The starting design is a helical minibinder of 83 residues, set against an Ig-like domain-containing protein from the coral Acropora.

Target sequence: MEKTITKLCLMLAMLYLVRMADAMTIESKVHGFTQPVITYFGLHNATGIAFIGSNISLTCTMENTIVGSFLKSGSPVAENERVTYLFQGSGNELYGNLEISQVKKDDSGVYTCVAYKAGIVVTREFVLKAVPYPSDVSSQSNNNTRSLE

Starting design: DQSPEESVNEFLDRMEALGARAGDGELAIAESILRNAFAQYADEDPDLGRRIVRYLSAQLPHFPPERRPAVRSLIERMRDDLQ

Predicted starting complex, target first:
Amino acid sequence: MEKTITKLCLMLAMLYLVRMADAMTIESKVHGFTQPVITYFGLHNATGIAFIGSNISLTCTMENTIVGSFLKSGSPVAENERVTYLFQGSGNELYGNLEISQVKKDDSGVYTCVAYKAGIVVTREFVLKAVPYPSDVSSQSNNNTRSLE
Amino acid sequence: DQSPEESVNEFLDRMEALGARAGDGELAIAESILRNAFAQYADEDPDLGRRIVRYLSAQLPHFPPERRPAVRSLIERMRDDLQ
Repeated sequence: MEKTITKLCLMLAMLYLVRMADAMTIESKVHGFTQPVITYFGLHNATGIAFIGSNISLTCTMENTIVGSFLKSGSPVAENERVTYLFQGSGNELYGNLEISQVKKDDSGVYTCVAYKAGIVVTREFVLKAVPYPSDVSSQSNNNTRSLE
Repeated sequence: DQSPEESVNEFLDRMEALGARAGDGELAIAESILRNAFAQYADEDPDLGRRIVRYLSAQLPHFPPERRPAVRSLIERMRDDLQ
């Protein structure tokens, strides 16, 4: 008797989880419209490199969505005096810009742009690597004093 | 097709149905979407703003411990903005 009740509870839990997944999938198919798409996510110059001390913008271009967001290393990007973001819609497109001023080494990491519509989540990752500017000691006329400022 | 506010309400319907079974990944995505939605729509739709605050408040104990102070601070700022 107890074993039978336990199996039934486990089966009902499994059925519930399947229904949740099916409902999300079925709603996508029933709508018959183009799913959200992220067509671009990254730096304007299409590299993965930002120089420490520079100001950068990560641009996320999305279609068929009106709700977007940004993550860093799996956590929501927190706004502060250096890091801000904004999403703007135009027609069937949504544009996200994540601005980072005075880039620090700790700004390196995996950034995620998230697009949502009608139960469907689409993501795209971008790896940012914050690096120092190349050393340019050759411009100092063989000493620490700059002669051509 | 749905308005942005209807889309956010539908997202909240799904997340509320998931309840405490939302994992860390779903909660991170939800926080990110709802933070942006609040910033864009809560002034024009205070009921949506209050719904966002209620959801995040109810889910606060389910966030990873290291995330809870930041989420609590976010909720407090949202409440202040709604007044």

Two binder helices meet the target. On helix 1, Pro4 rests against target Ile66, Glu10 against Ala118 and Phe11 against Tyr116. Binder Arg14 hydrogen-bonds to target Tyr116 and forms a salt bridge with target Glu27, which also lies near the like-charged Glu10. On helix 2, Glu31, Ser32, Ile33 and Asn36 cover the target's strands and neighbouring loops, including Val67 to Phe70, Pro76 and Phe87.

All structures and changes in binding described here are predictions, not measurements. Each step edits the template, meaning the best design so far, and is compared with it. Edited residues always belong to the binder.

## Step 1: Arg35 and Asn36

On helix 2, Arg35 only grazes target Val77, Ala78 and Tyr85, while Asn36 touches target Phe87 and hydrogen-bonds to the Gly68 backbone. What do p.Arg35Lys and p.Asn36Thr do together?

The modelled interface improves, and this becomes the template. Lys35 forms a salt bridge with target Glu79 and lies against Tyr85. Thr36 keeps the asparagine's contacts and also nestles against target Val67 and Gly68. The binder shifts, and its Ser32 loses a bond to the target's Phe70 backbone. Either the charge pair or threonine's added packing could explain the gain.

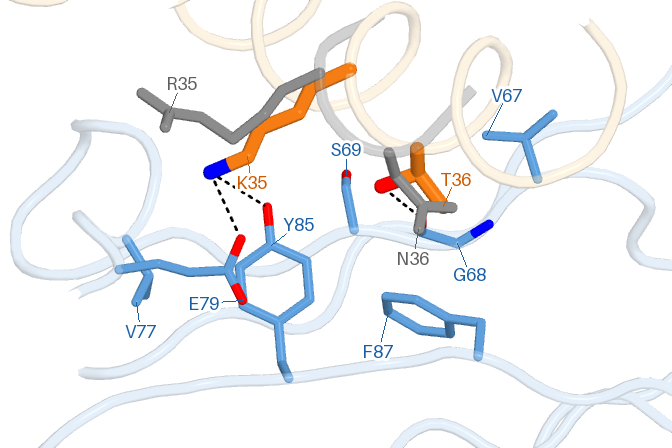
The edits p.Arg35Lys and p.Asn36Thr, with old side chains gray, new ones orange, and target residues including Gly68, Glu79, Tyr85 and Phe87 blue. Only one of the repeated predictions is pictured each time, with dashes for its possible hydrogen bonds; only those that persist from model to model count as bonds in the text.

## Step 2: Pro4 and Lys35

Pro4 meets target Ile66 at the start of helix 1, and Lys35 pairs with target Glu79. How does the design fare with p.Pro4Met and p.Lys35His?

It is far more likely to bind, by the model, and both edits are kept. Met4 still meets Ile66, whereas His35 gives up the salt bridge and just brushes target Tyr85. As the pose shifts, binder Glu10 gains a hydrogen bond to target Tyr116, Thr36 leaves target Gly68, and Ser7 eases off Ile66. A better overall seating may outweigh the losses, but neither edit can be credited alone.

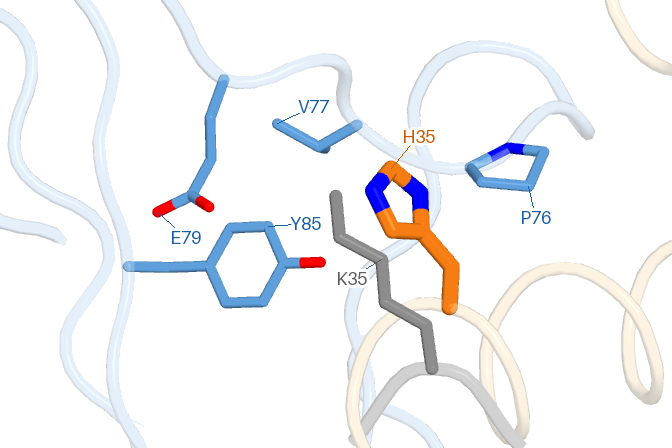
The edit p.Lys35His beside target Pro76, Val77, Glu79 and Tyr85.

## Step 3: Ser7

Ser7, on helix 1, lightly touches target Ile66, Val67 and Tyr116. What follows from p.Ser7Asp?

The modelled interface deteriorates sharply, and the template stands. The variant cannot be placed reliably, so its contacts are unknown. A carboxylate probably pays heavily for shedding water beside these largely nonpolar side chains.

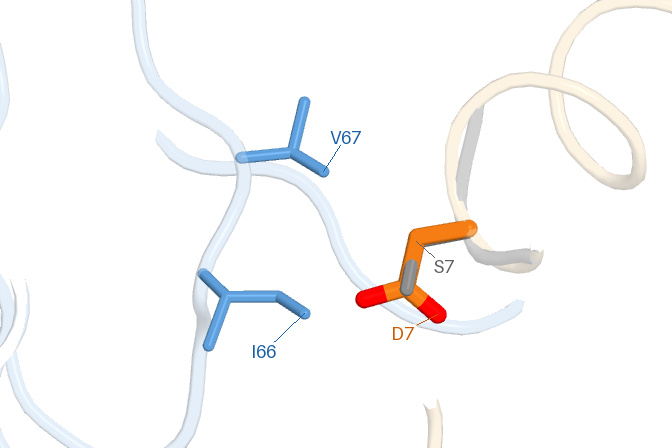
The edit p.Ser7Asp overlaid on the template's pose, near target Ile66 and Val67.

## Step 4: Ser32 and Gln40

On helix 2, Ser32 hydrogen-bonds to target Ser69 and touches Pro76, while Gln40 lies against target Phe87 and bonds to its backbone. What happens with p.Ser32His and p.Gln40Val?

By the model, the variant is much less likely to bind, and it is dropped. No dependable pose emerges. Histidine may crowd the serine's site, and valine's side chain cannot hydrogen-bond, so either could be responsible.

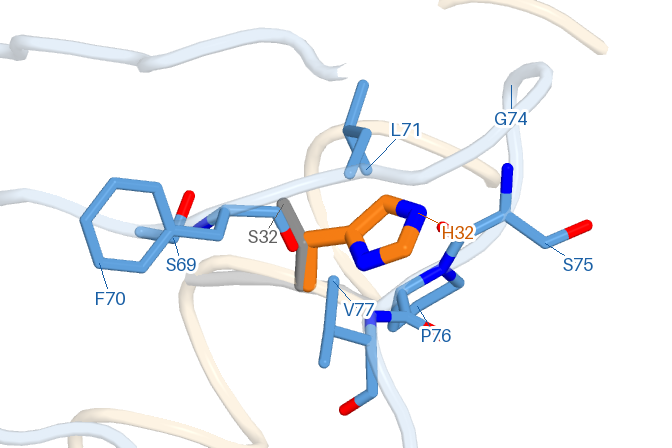
The edit p.Ser32His overlaid on the template's pose, near target Ser69, Phe70 and Pro76.

## Step 5: Ser3 and Glu10

Ser3, in the loop before helix 1, skims target Ile66. Glu10 bonds to target Tyr116 and rests on Ala118. Where do p.Ser3Val and p.Glu10Met lead?

The modelled interface deteriorates badly, leaving the pose uncertain, and neither edit is kept. Losing the glutamate's hydrogen bond is a plausible cause, though the valine may contribute.

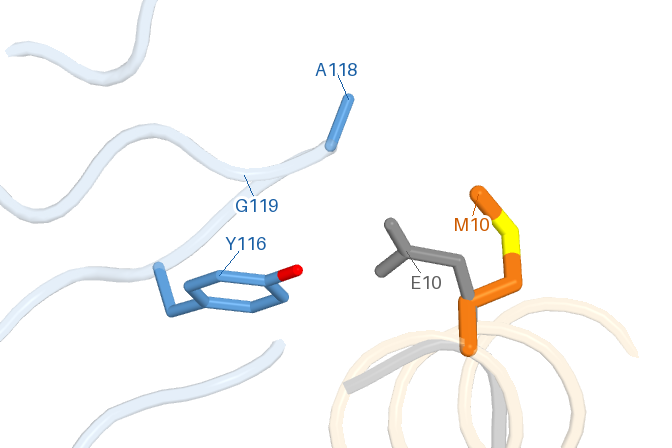
The edit p.Glu10Met overlaid on the template's pose, with target Tyr116, Ala118 and Gly119.

## Step 6: Ser32

Ser32 offers target Ser69 a hydroxyl and sits against Pro76. Can p.Ser32Tyr, which also supplies a hydroxyl, serve here?

This design is far less likely to bind, by the model, and is set aside without a credible pose. Tyrosine carries its hydroxyl much farther out, on a large ring. Together with the histidine variant, this suggests a site with room for only a small residue.

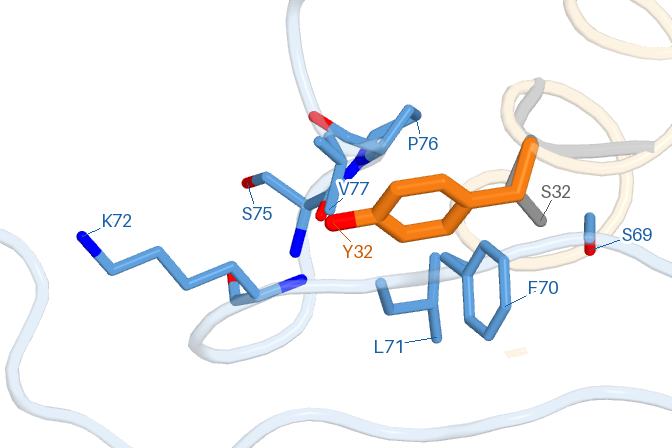
The edit p.Ser32Tyr overlaid on the template's pose, near target Ser69, Leu71 and Pro76.

## Step 7: Phe11 and Thr36

Phe11 leans on target Tyr116. Thr36 now hydrogen-bonds to target Tyr85 and lies against both Tyr85 and Phe87. What is the effect of p.Phe11Val with p.Thr36Phe?

The modelled interface deteriorates greatly, and the template stays. With no trustworthy placement, the cause is open: valine removes an aromatic ring from helix 1, while phenylalanine adds bulk and removes a hydroxyl on helix 2.

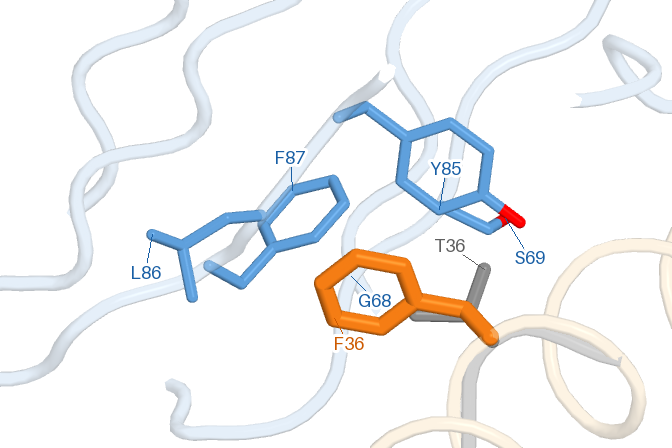
The edit p.Thr36Phe overlaid on the template's pose, near target Gly68, Tyr85 and Phe87.

## Step 8: Gln2 and Glu10

Gln2, in the opening loop, has only a glancing contact with target Ile66, while Glu10 engages target Tyr116 and Ala118. How do p.Gln2Met and p.Glu10Trp fare?

Binding is much less likely, by the model, and both are discarded. The binder finds no convincing position. Tryptophan cannot accept a hydrogen bond as glutamate does, which may matter, but its effect is not separated from the methionine's.

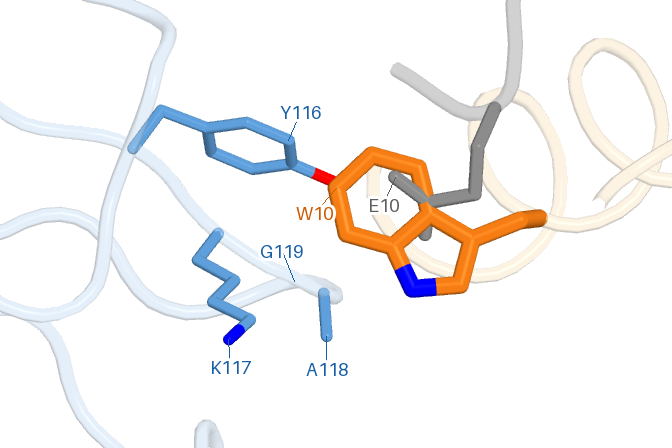
The edit p.Glu10Trp overlaid on the template's pose, beside target Tyr116 to Gly119.

## Step 9: Ala28 and Ile33

On helix 2, Ala28 just reaches target Leu71, Gly74 and Pro76, and Ile33 sits against target Val67 and Tyr116. What comes of p.Ala28Ile and p.Ile33Trp?

The modelled interface deteriorates steeply, so the pair is left behind. No reliable pose is available. Both edits add bulk to the contact face, and either might hold the helix away from the target.

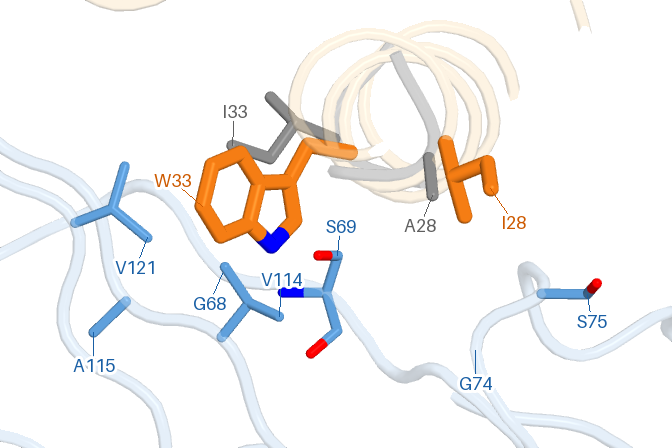
The edits p.Ala28Ile and p.Ile33Trp overlaid on the template's pose, near target Gly68, Gly74, Val114 and Val121.

## Step 10: Glu10 and Ile29

Glu10 bonds to target Tyr116 beside Ala118, and Ile29, on helix 2, grazes target Val114 and Val121. What if both become leucine, through p.Glu10Leu and p.Ile29Leu?

The result is far less likely to bind, by the model, and is not kept. In a shifted pose, Leu10 touches Ala118 without bonding to Tyr116, and Leu29 settles against Val114. Binder Ser7 gains contact with target Ile66 and hydrogen bonds to Tyr116 and the Ala118 backbone. These additions apparently fail to offset the lost glutamate bond or the altered seating.

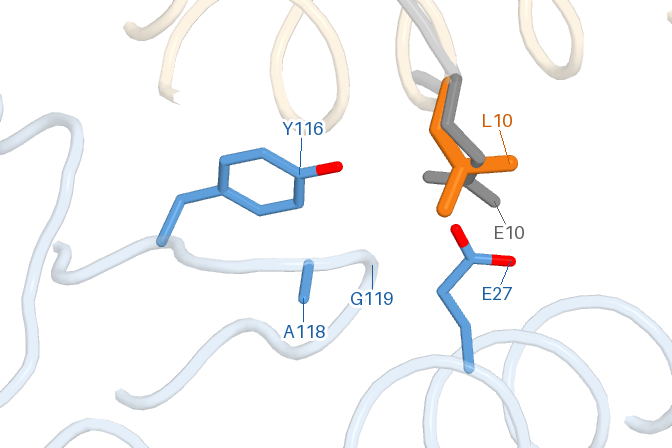
The edit p.Glu10Leu near target Glu27, Tyr116 and Ala118, with the template overlaid on the new pose.

## Step 11: Glu10

What does p.Glu10Leu do alone, replacing the partner of target Tyr116 and Ala118 while binder Ile29 stays?

The modelled interface again deteriorates severely, this time without a dependable pose, and the template keeps its glutamate. The edit is enough by itself to cause a large loss. Every replacement tried here removes the carboxylate, supporting the inference that its bond to Tyr116 is worth more than extra nonpolar surface.

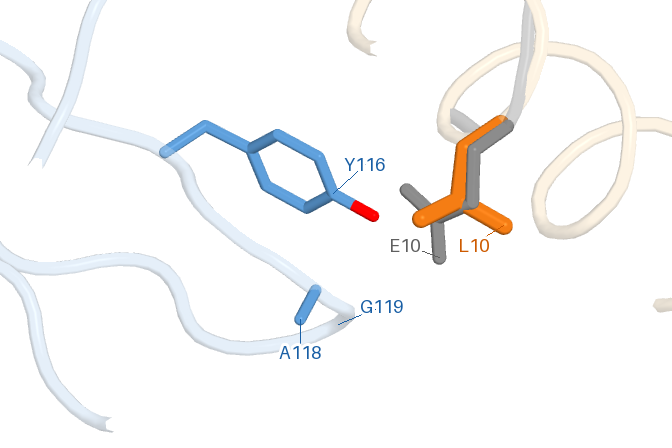
The edit p.Glu10Leu overlaid on the template's pose, with target Tyr116, Ala118 and Gly119.

## Step 12: Phe11

The ring of Phe11 lies against target Tyr116. How does p.Phe11Val behave by itself?

The design is more likely to bind, by the model, and becomes the template. Val11 still touches Tyr116, and binder Gln40 gains contact with target Leu86. The smaller side chain may let the helices settle more comfortably. This also points to p.Thr36Phe, alone or in combination, as the likely trouble in step 7.

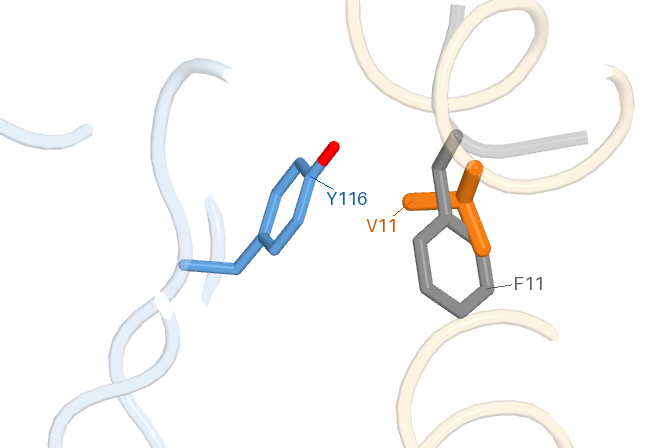
The edit p.Phe11Val beside target Tyr116, with the previous template overlaid on the new pose.

## Step 13: Glu26

Glu26 sits on helix 2 with no lasting target contact. Does p.Glu26Met make a difference?

The modelled interface is essentially unchanged, and the template retains Glu26. Methionine finds no steady partner either, probably because this position lies outside the contact face.

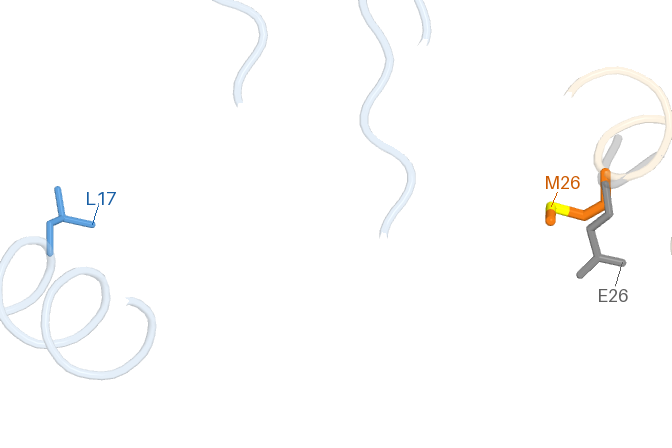
The edit p.Glu26Met, shown with target Leu17.

## Step 14: Ser3

Ser3 makes only faint contact with target Ile66. What does a large aromatic side chain, introduced by p.Ser3Trp, do here?

It leaves the design much less likely to bind, by the model, and is rejected. The pose is unresolved, and the faint original contact does not explain the loss. Serine often caps the start of a helix, so the cost may lie within the binder.

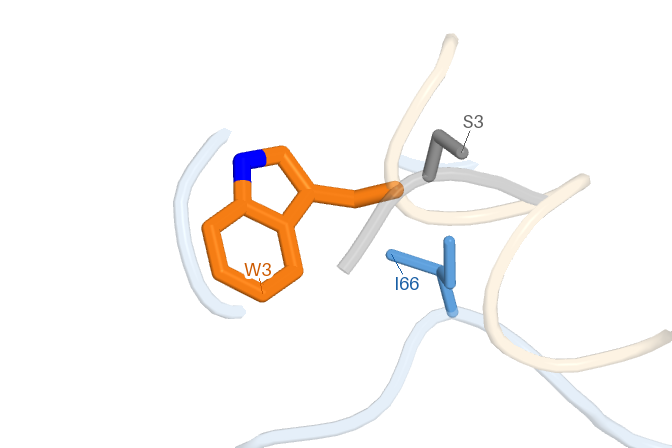
The edit p.Ser3Trp overlaid on the template's pose, near target Ile66.

## Step 15: Ser3 again

At the same loop position, on the edge of target Ile66, how does the smaller ring of p.Ser3Phe fare?

The modelled interface deteriorates heavily, with no secure placement, and serine stays. Valine, tryptophan and phenylalanine are all larger than serine and lack its hydroxyl, which fits a local structural role without proving one.

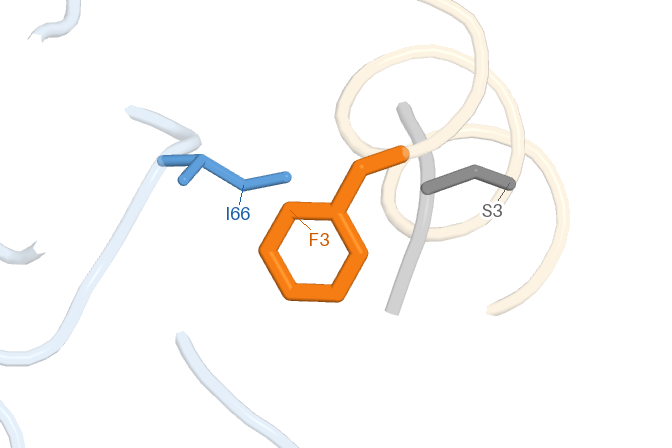
The edit p.Ser3Phe beside target Ile66.

## Step 16: Arg14 and Gln40

In this template, Arg14 rests against target Gly119. Gln40 covers target Leu86 and Phe87 and bonds to the latter's backbone. What results from p.Arg14Asn and p.Gln40Ile?

By the model, binding becomes far less likely, and neither edit is carried forward. The new contacts cannot be read with confidence. Isoleucine, like valine earlier, cannot make the glutamine's hydrogen bond, but shortening the arginine could also be responsible.

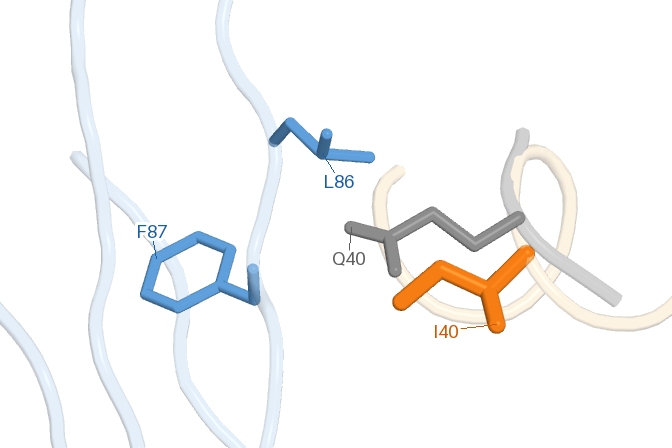
The edit p.Gln40Ile overlaid on the template's pose, with target Leu86 and Phe87.

## Step 17: Arg67

Binder Arg67, on helix 4, brushes target Ser75 and Pro76. What does p.Arg67Phe bring?

The modelled interface deteriorates sharply, no clear pose is found, and the template is retained. Such light contacts do not account for the loss, though a nonpolar ring may be poorly suited to a possibly exposed site.

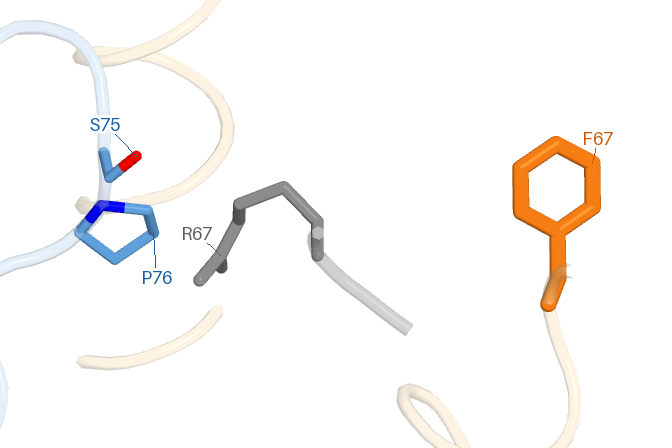
The edit p.Arg67Phe overlaid on the template's pose, near target Ser75 and Pro76.

## What this target wants

The best design is the template from step 12, carrying p.Pro4Met, p.Phe11Val, p.Arg35His and p.Asn36Thr. By the model, it is far more likely to bind than the starting design, and its interface is predicted with confidence.

Final design: DQSMEESVNEVLDRMEALGARAGDGELAIAESILHTAFAQYADEDPDLGRRIVRYLSAQLPHFPPERRPAVRSLIERMRDDLQ

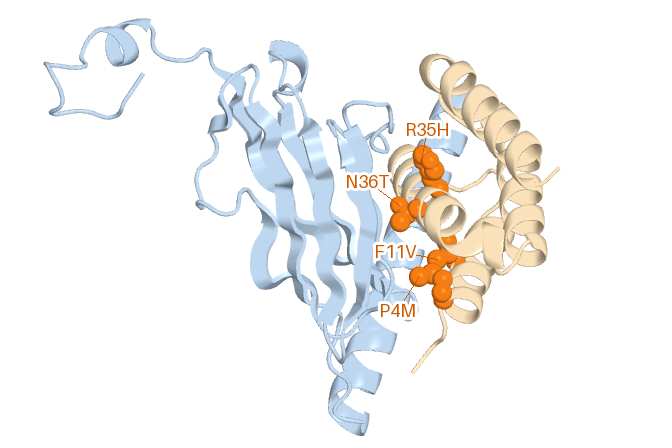
The whole final complex, with the target pale blue, the binder pale orange and side chains that differ from the start as orange spheres.

On binder helix 1, the predictions favor nonpolar contacts around a polar anchor. Met4 lies against target Ile66 and Val67, and a compact valine at position 11 suits target Tyr116 better than phenylalanine. Glu10 supplies the hydrogen bond to that tyrosine, while Arg14 reaches target Gly119.

On helix 2, they favor aliphatic residues at 29 and 33, against target Val121, Val67 and Tyr116, with Glu31 beside target Pro76. Polar side chains of matching reach complete the face: small Ser32 bonds to target Ser69, Thr36 to Tyr85, and longer Gln40 to the Phe87 backbone. A salt bridge from position 35 appears dispensable. Preferences at 4, 14, 29, 33, 35, 36 and 40 are less certain, since those positions change only in paired edits, and position 31 is untested.

The predictions argue against bulky rings at 3 and 32, and more tentatively at 33 and 36, as well as aspartate at 7 and phenylalanine at 67. Above all, they favor keeping the hydrogen-bonding side chains at 10, 32, 36 and 40 over trading them for more hydrophobic surface.